The target was a Knr4/Smi1-like domain-containing protein from Betaproteobacteria.

Target sequence: MAVLTFRRLGFSEAELEAQARAGNRFDKRTSVMYRSMYDMDNPPDEDIRSFESAMGKIPEDYKSFLKSNNGGIPSATLLKTKSNERVINALLALKAPPGFGDSIESHLNVYEGRIPSNTIPIASAGSGDLILLNIDPSKFGEVLYWDHNFESDDDDASDYFGNTEVVSDSFSAFLDKLTPDVG

Starting minibinder: MEERMTLDEAFELLADLVKEEEVVKSKFSFTSNFLIIALLREDGTPLIDIEFDIEEDGMAIVRVKRRRRRRR

Predicted complex (target, then binder):
């Protein structure tokens, strides 16, 4: 059984060169951004404490992940939820250079008011979908799949966040549910 | 609203919404080929959510959702 691993976000210099050879040339600013993301150290304890000061306590298993991985692309990306099969694109970075979109901060910013209170976006999925980590004390550590296709357009709906479903009781259990995308 | 259109048409739609609503604040993020835009009211609360799911050949699936606050 293969252990789940995470590919570092951004691009190394060698990876940028490989992208260019494959026809995917980036302008200078974008190349610098991807290089900076790749060279980013894992979050030190100070950055995690600052995040908790802003958001509230986060589960220890997720905190341990962040100390070892500033986000990343998991080696296994398929997630079966009750309603559908899903594809995980990336676990979001806590530390990111300006303009890098696969970060917790970027997602908190653009999804403000669209996701349940006391949840943190921790992964991007599909095309615009999210994996959310519940930090509300009553459901602490619960992991949700947020499906943007079923998002309510009625602010007064009693089921305004009805486009979510529970995936697991913890971040670690969520990771255990990921399987390889192979035929 | 969800509609497939060219990227030129998508950006024209965005420009029209900004002008029509007299928007002065916005947020955006670009992840892969998925552009997420939040047009904001003057007080910073969400007014319109816009998504461009960018496809090959210069097309996009555009979603526009108006955010209803307690004053509709």
């Amino acid at each position: 059984m293969a252990v789940l691993t995470f590919r570092r976000l951004g691009f190394s210099e060698a990876e940028l060169e490989a992208q260019a050879r494959a026809g995917n040339r980036f302008d200078k600013r974008t190349s610098v951004m991807y290089r900076s993301m790749y060279d980013m150290d894992n979050p030190p304890d100070e950055d995690i404490r600052s995040f908790e000061s802003a958001m509230g306590k986060i589960p220890e298993d997720y905190k341990s992940f962040l100390k070892s991985n500033n986000g990343g692309i998991p080696s296994a990306t398929l997630l079966k939820t009750k309603s559908n099969e899903r594809v995980i694109n990336a676990l979001l970075a806590l530390k990111a250079p300006p303009g890098f979109g696969d970060s917790i901060e970027s997602h908190l910013n653009v999804y403000e008011g669209r996701i349940p209170s006391n949840t943190i976006p921790i992964a991007s999925a599909g095309s615009g979908d999210l994996i959310l980590l519940n930090i509300d004390p009553s459901k602490f550590g619960e992991v949700l799949y947020w499906d943007h296709n079923f998002e309510s357009d009625d602010d007064d709906a009693s089921d305004y966040f009805g486009n979510t479903e529970v995936v697991s009781d913890s971040f670690s259990a969520f990771l255990d549910k990921l399987t390889p995308d192979v035929g | 609203m969800e509609e497939r259109m060219t990227l030129d048409e998508a950006f024209e739609l965005l420009a029209d919404l900004v002008k029509e609503e007299e928007v002065v604040k916005s947020k955006f993020s670009f992840t892969s080929n998925f552009l997420i835009i939040a047009l904001l009211r003057e007080d910073g609360t969400p007014l319109i959510d816009i998504e461009f799911d960018i496809e090959e050949d210069g097309m996009a699936i555009v979603r526009v959702k108006r955010r209803r606050r307690r004053r509709r």

The structures and binding effects described here were computed predictions, presumably reasonable but never measured.

## Step 1: R67Y + R69Y

Binder loop residue Arg67 hydrogen-bonded to target Tyr160, near the like-charged Arg114, while binder Arg69 only grazed target Asp155. Once the binder acquired R67Y + R69Y, the complex was predicted to be less stable. No reliable binding arrangement emerged, perhaps because positive charge was lost beside an acidic target loop. The starting design remained the reference, the best design so far.

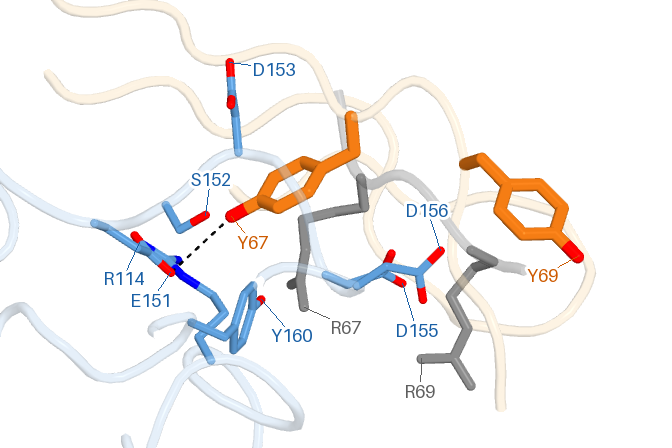
R67Y + R69Y near target Arg114, Asp155 and Tyr160, with old side chains gray, new ones orange and target residues blue. Here and below, any dashes link polar atoms that lie close in one sampled model; some don't hold up in repeat predictions, and the text doesn't count them.

## Step 2: T31S

Thr31, on the binder's second strand, rested against target Gly101. T31S yielded a binder predicted to grip about as firmly as the reference. Serine kept that contact and added a hydrogen bond to target Asp102, evidently for little net gain, and the edit was set aside.

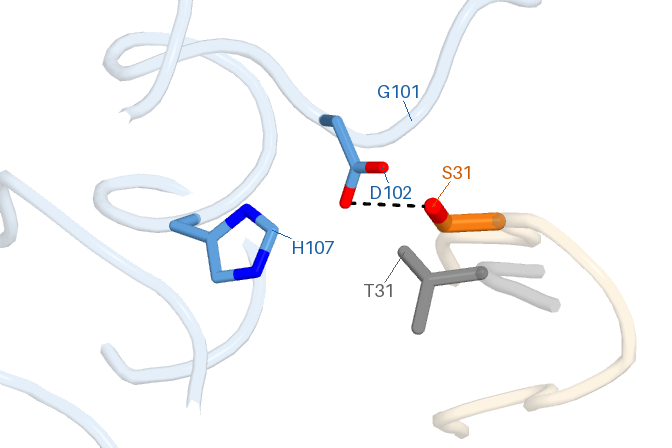
T31S beside target Gly101, Asp102 and His107.

## Step 3: F30L + R68F

Binder Phe30, on the second strand, hardly reached target Gly101, and loop residue Arg68 lay against target Asp154. When F30L + R68F was introduced, predicted binding held roughly steady. Leu30 stayed peripheral, and Phe68 hydrogen-bonded to target Asp155 through its backbone, which suggested that neither original side chain was essential. The reference was unchanged.

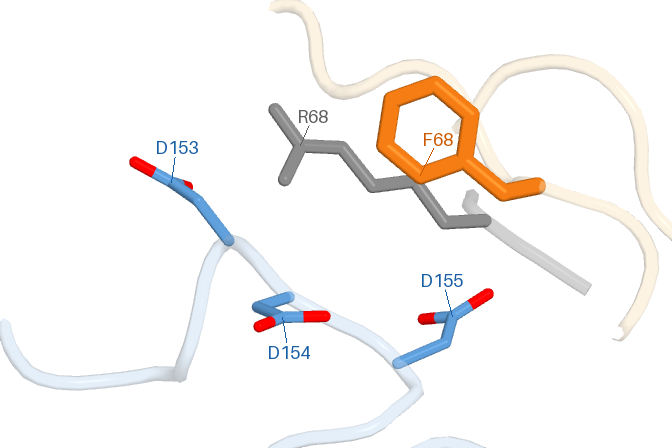
R68F beside target Asp153, Asp154 and Asp155.

## Step 4: T31S + P46K

Binder Thr31 sat against target Gly101, and loop residue Pro46 just brushed target Glu112. With T31S + P46K, the complex was predicted to be more stable, and this became the reference.

Ser31 again bonded to target Asp102. Lys46 lay along target Glu112 and hydrogen-bonded to the backbone of Val110 and Glu112. Elsewhere, binder Lys65 gained bonds to target Ser152 and Asp155, while binder Asp49 lost its salt bridge to target Arg114 and binder Arg67 settled against that arginine. Since T31S alone had changed little, P46K probably drove the gain, its long, positive side chain reaching backbone oxygens that proline could not.

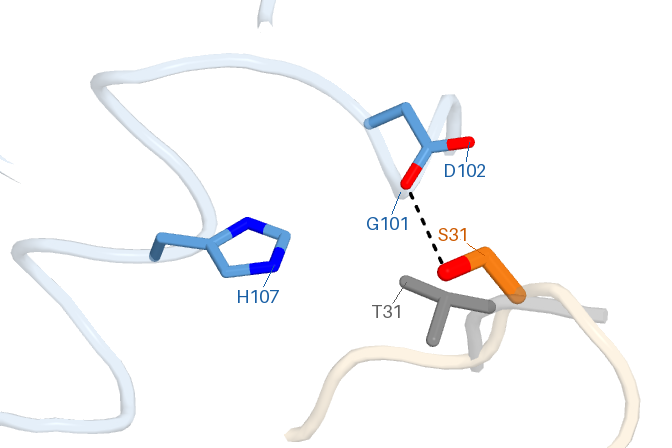
T31S near target Gly101, Asp102 and His107.

## Step 5: E51K + R70Q

Glu51, on the binder's fourth strand, formed a salt bridge with target Arg114, close to the like-charged Glu151. Binder loop residue Arg70 scarcely met target Gly113. E51K + R70Q gave a binder predicted to grip far less firmly, with no dependable placement, and was discarded. Facing Arg114 with a positive charge was a plausible cause, though the edits were not separated.

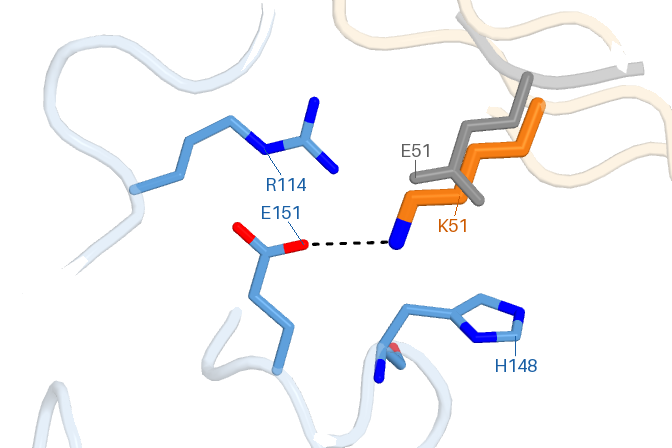
E51K near target Arg114, His148 and Glu151.

## Step 6: K27E + K46A

Binder Lys27, on the second strand, lay against target Asn109, hydrogen-bonded to it and formed a salt bridge with Glu112. Binder Lys46 held the target backbone at Val110 and Glu112. When K27E + K46A was introduced, predicted binding declined sharply, and the pair was dropped. The binder's position became uncertain, plausibly because Glu112 had lost both lysine partners and gained a repelling acid.

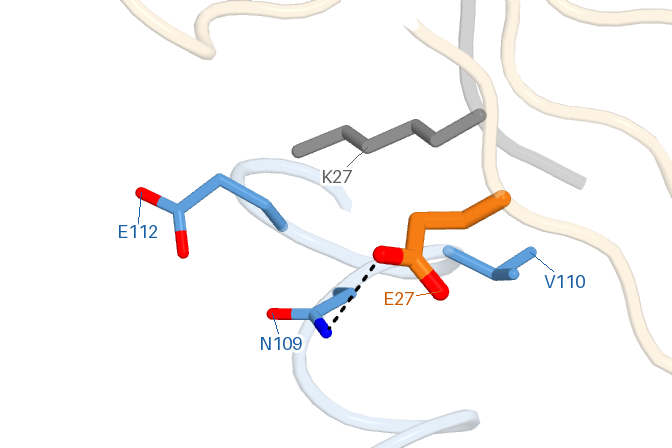
K27E beside target Asn109, Val110 and Glu112.

## Step 7: S31A + R67A

Binder Ser31 contacted target Gly101 and Asp102, and binder Arg67 now made salt bridges with target Glu151 and Asp155 besides its bond to Tyr160. With S31A + R67A, the complex was predicted to be much less stable, and the reference stood. No convincing arrangement was found. Alanine could supply none of these side-chain bonds, so either edit might have contributed.

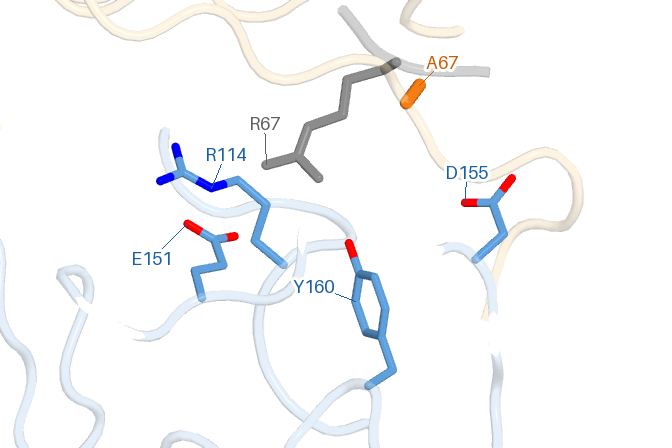
R67A near target Arg114, Glu151, Asp155 and Tyr160.

## Step 8: D49R

Asp49, on the binder's fourth strand, now made only glancing contact with target Val110 and Arg114. D49R yielded a binder expected to grip far less firmly, and it was rejected. It could not be placed reliably. The likely reason was a bulky positive side chain next to Arg114, showing that even a lightly engaged position could be sensitive.

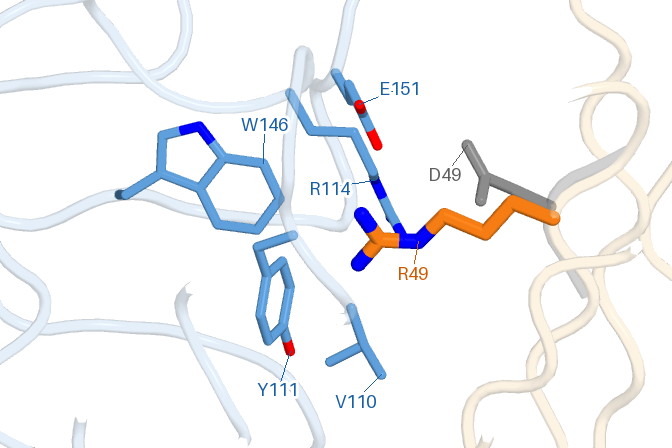
D49R laid onto the earlier design's pose, near target Val110, Tyr111, Arg114 and Glu151.

## Step 9: I36E + R68K

Ile36, on the binder's third strand, nestled against target Val110 and Tyr111. Binder Arg68 now formed salt bridges with target Asp154 and Asp156. On introducing I36E + R68K, predicted binding fell steeply, with no trustworthy placement, and neither edit was kept. Lysine preserved the charge at 68, so suspicion fell on putting an acid against a hydrophobic patch, although I36E was not tested alone.

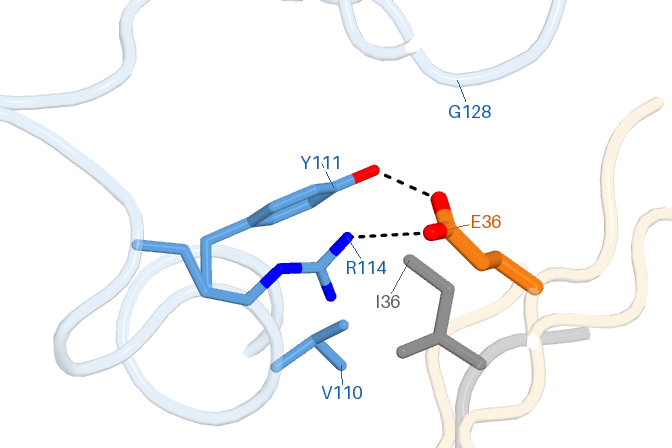
I36E near target Val110, Tyr111, Arg114 and Gly128.

## Step 10: S29N

Binder Ser29, on the second strand, hydrogen-bonded to target Ser106 and touched Val110. Once the binder acquired S29N, the complex was predicted to be more stable, making this the new reference. Asparagine kept both contacts and also reached target Gly101, resting on it and bonding to its backbone. The longer amide apparently bridged the target's helix and neighbouring loop.

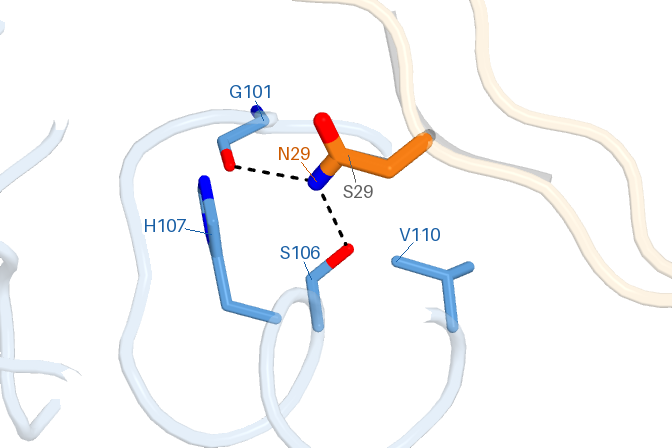
S29N among target Gly101, Ser106, His107 and Val110.

## Step 11: K27F + F34A

Binder Lys27 engaged target Asn109 and Glu112, while Phe34, on the third strand, covered target Ser127, Gly128 and His148. K27F + F34A produced a binder predicted to grip much more weakly, and it was abandoned. No clear arrangement survived. Losing the lysine's polar bonds, the ring's broad contact, or both could have been responsible.

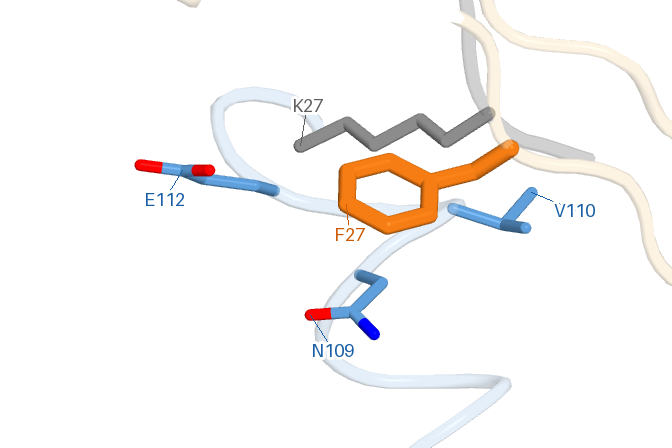
K27F beside target Asn109, Val110 and Glu112.

## Step 12: E51D

Binder Glu51 still paired with target Arg114, near Glu151. When E51D was introduced, predicted binding improved, and the edit was carried forward. The shorter acid kept the same salt bridge and the same like-charged neighbour, so the contacts did not explain the gain.

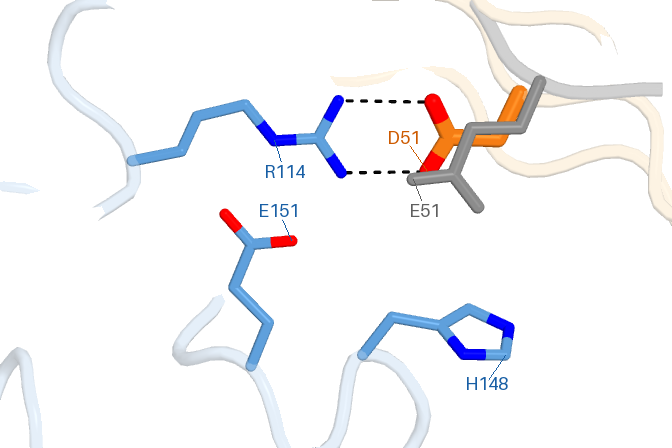
E51D near target Arg114, His148 and Glu151.

## Step 13: D53E + K65R

Binder Asp53, on the fourth strand, hydrogen-bonded to target Ser127. Lys65, on the fifth, formed a salt bridge with target Glu151, near Arg114. With D53E + K65R, the complex was predicted to be more stable, and this became the reference.

Glu53 lay against target Ser127 and hydrogen-bonded to His148. Arg65 rested on target Glu151, made salt bridges with it and Asp153, and bonded to the Ser152 backbone. Both edits kept their charge while extending their reach, which probably helped, but their shares were unknown.

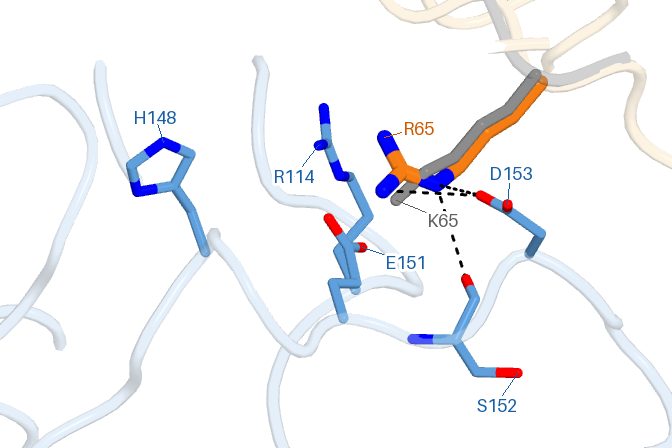
K65R near target Arg114, Glu151, Ser152 and Asp153.

## Step 14: R63K + R67I

Binder Arg63, on the fifth strand, hydrogen-bonded to target Asn149, and binder Arg67 engaged target Glu151, Asp155 and Tyr160. R63K + R67I yielded a binder predicted to grip less firmly, so the reference stood.

Lys63 bonded to the target's His148 backbone instead, while Ile67 found no lasting partner. Binder Asn33 gained a bond to target Ser127, and binder Arg68 lost its backbone bond to target Asp155. Removing the salt bridges at 67 seemed the likelier cost, though that edit was not isolated.

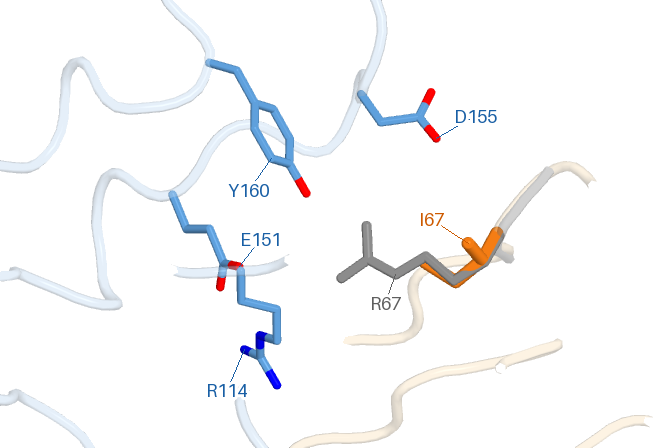
R67I near target Arg114, Glu151, Asp155 and Tyr160.

## Step 15: K27L + R65K

Binder Lys27 bonded to target Asn109 and Glu112, and binder Arg65 to target Glu151, Ser152 and Asp153. When K27L + R65K was introduced, predicted binding declined, and the pair was not kept.

Leu27 still touched target Asn109 but made no polar bonds. Lys65 kept target Ser152 and otherwise switched to Asp155 and Tyr160, while binder Arg67 lost target Glu151 and Tyr160. New bonds from binder Arg63 to target His148 and from Arg67 to the target's Gly113 backbone apparently did not compensate. Either edit could have been at fault.

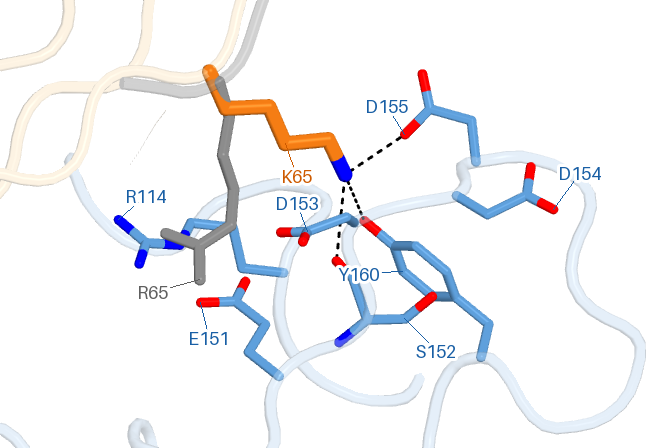
R65K near target Glu151, Ser152, Asp153, Asp155 and Tyr160.

## Step 16: N33Q

Binder loop residue Asn33 only skimmed target Ser127. With N33Q, the complex was predicted to be about as stable as before. Glutamine stayed equally marginal, so the extra length seemed to offer nothing, and the reference was retained.

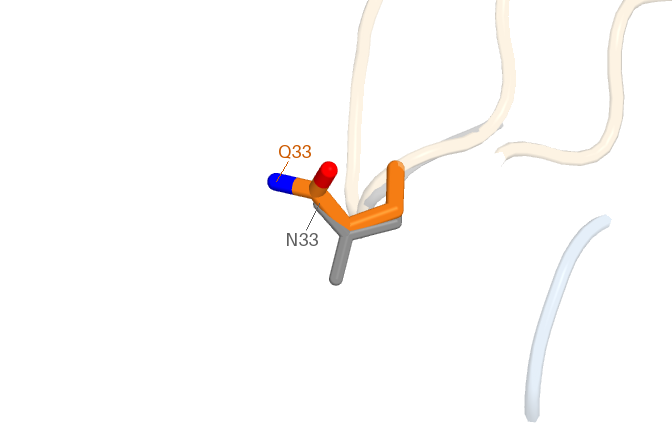
N33Q, with no target residue close enough to be drawn.

## What the target wanted

The best design came from step 13 and carried S29N + T31S + P46K + E51D + D53E + K65R. It was predicted to bind far better than the start, with a confidently modelled interface.

Final sequence: MEERMTLDEAFELLADLVKEEEVVKSKFNFSSNFLIIALLREDGTKLIDIDFEIEEDGMAIVRVRRRRRRRR

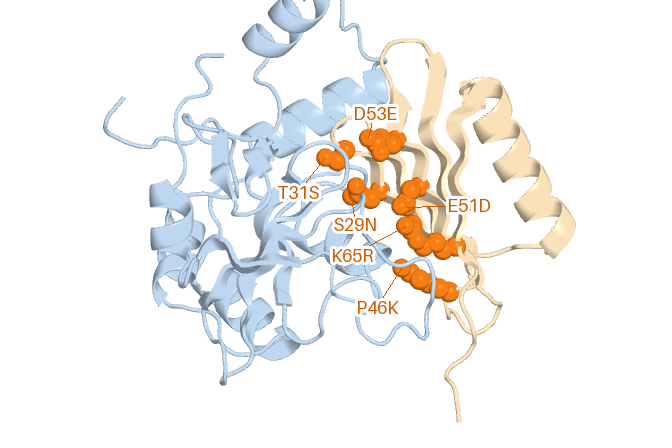
The whole final complex, with the target pale blue, the binder pale orange and side chains that differ from the start as orange spheres.

Along the target's helix and adjoining loops, the predictions favored binder lysines at 27 and 46 flanking target Glu112, asparagine at 29 bridging target Gly101 and Ser106, and serine or threonine at 31. Hydrophobic contact came from binder Ile36 on target Val110 and Tyr111, and binder Phe34 on target Ser127, Gly128 and His148.

The predictions also favored a short acid at binder position 51 for target Arg114, glutamate at 53 for target His148, and arginines at 63, 65 and 67 along the target's acidic loop from Asn149 to Asp155. Binder positions 30, 33 and 68 tolerated some change.

They disfavored positive charge at binder positions 49 and 51, an acid at 36, alanine at 34, and loss of the charge at 27 or 67. Of these warnings, only the one at 49 rested on a single edit, and the others were inferred from pairs.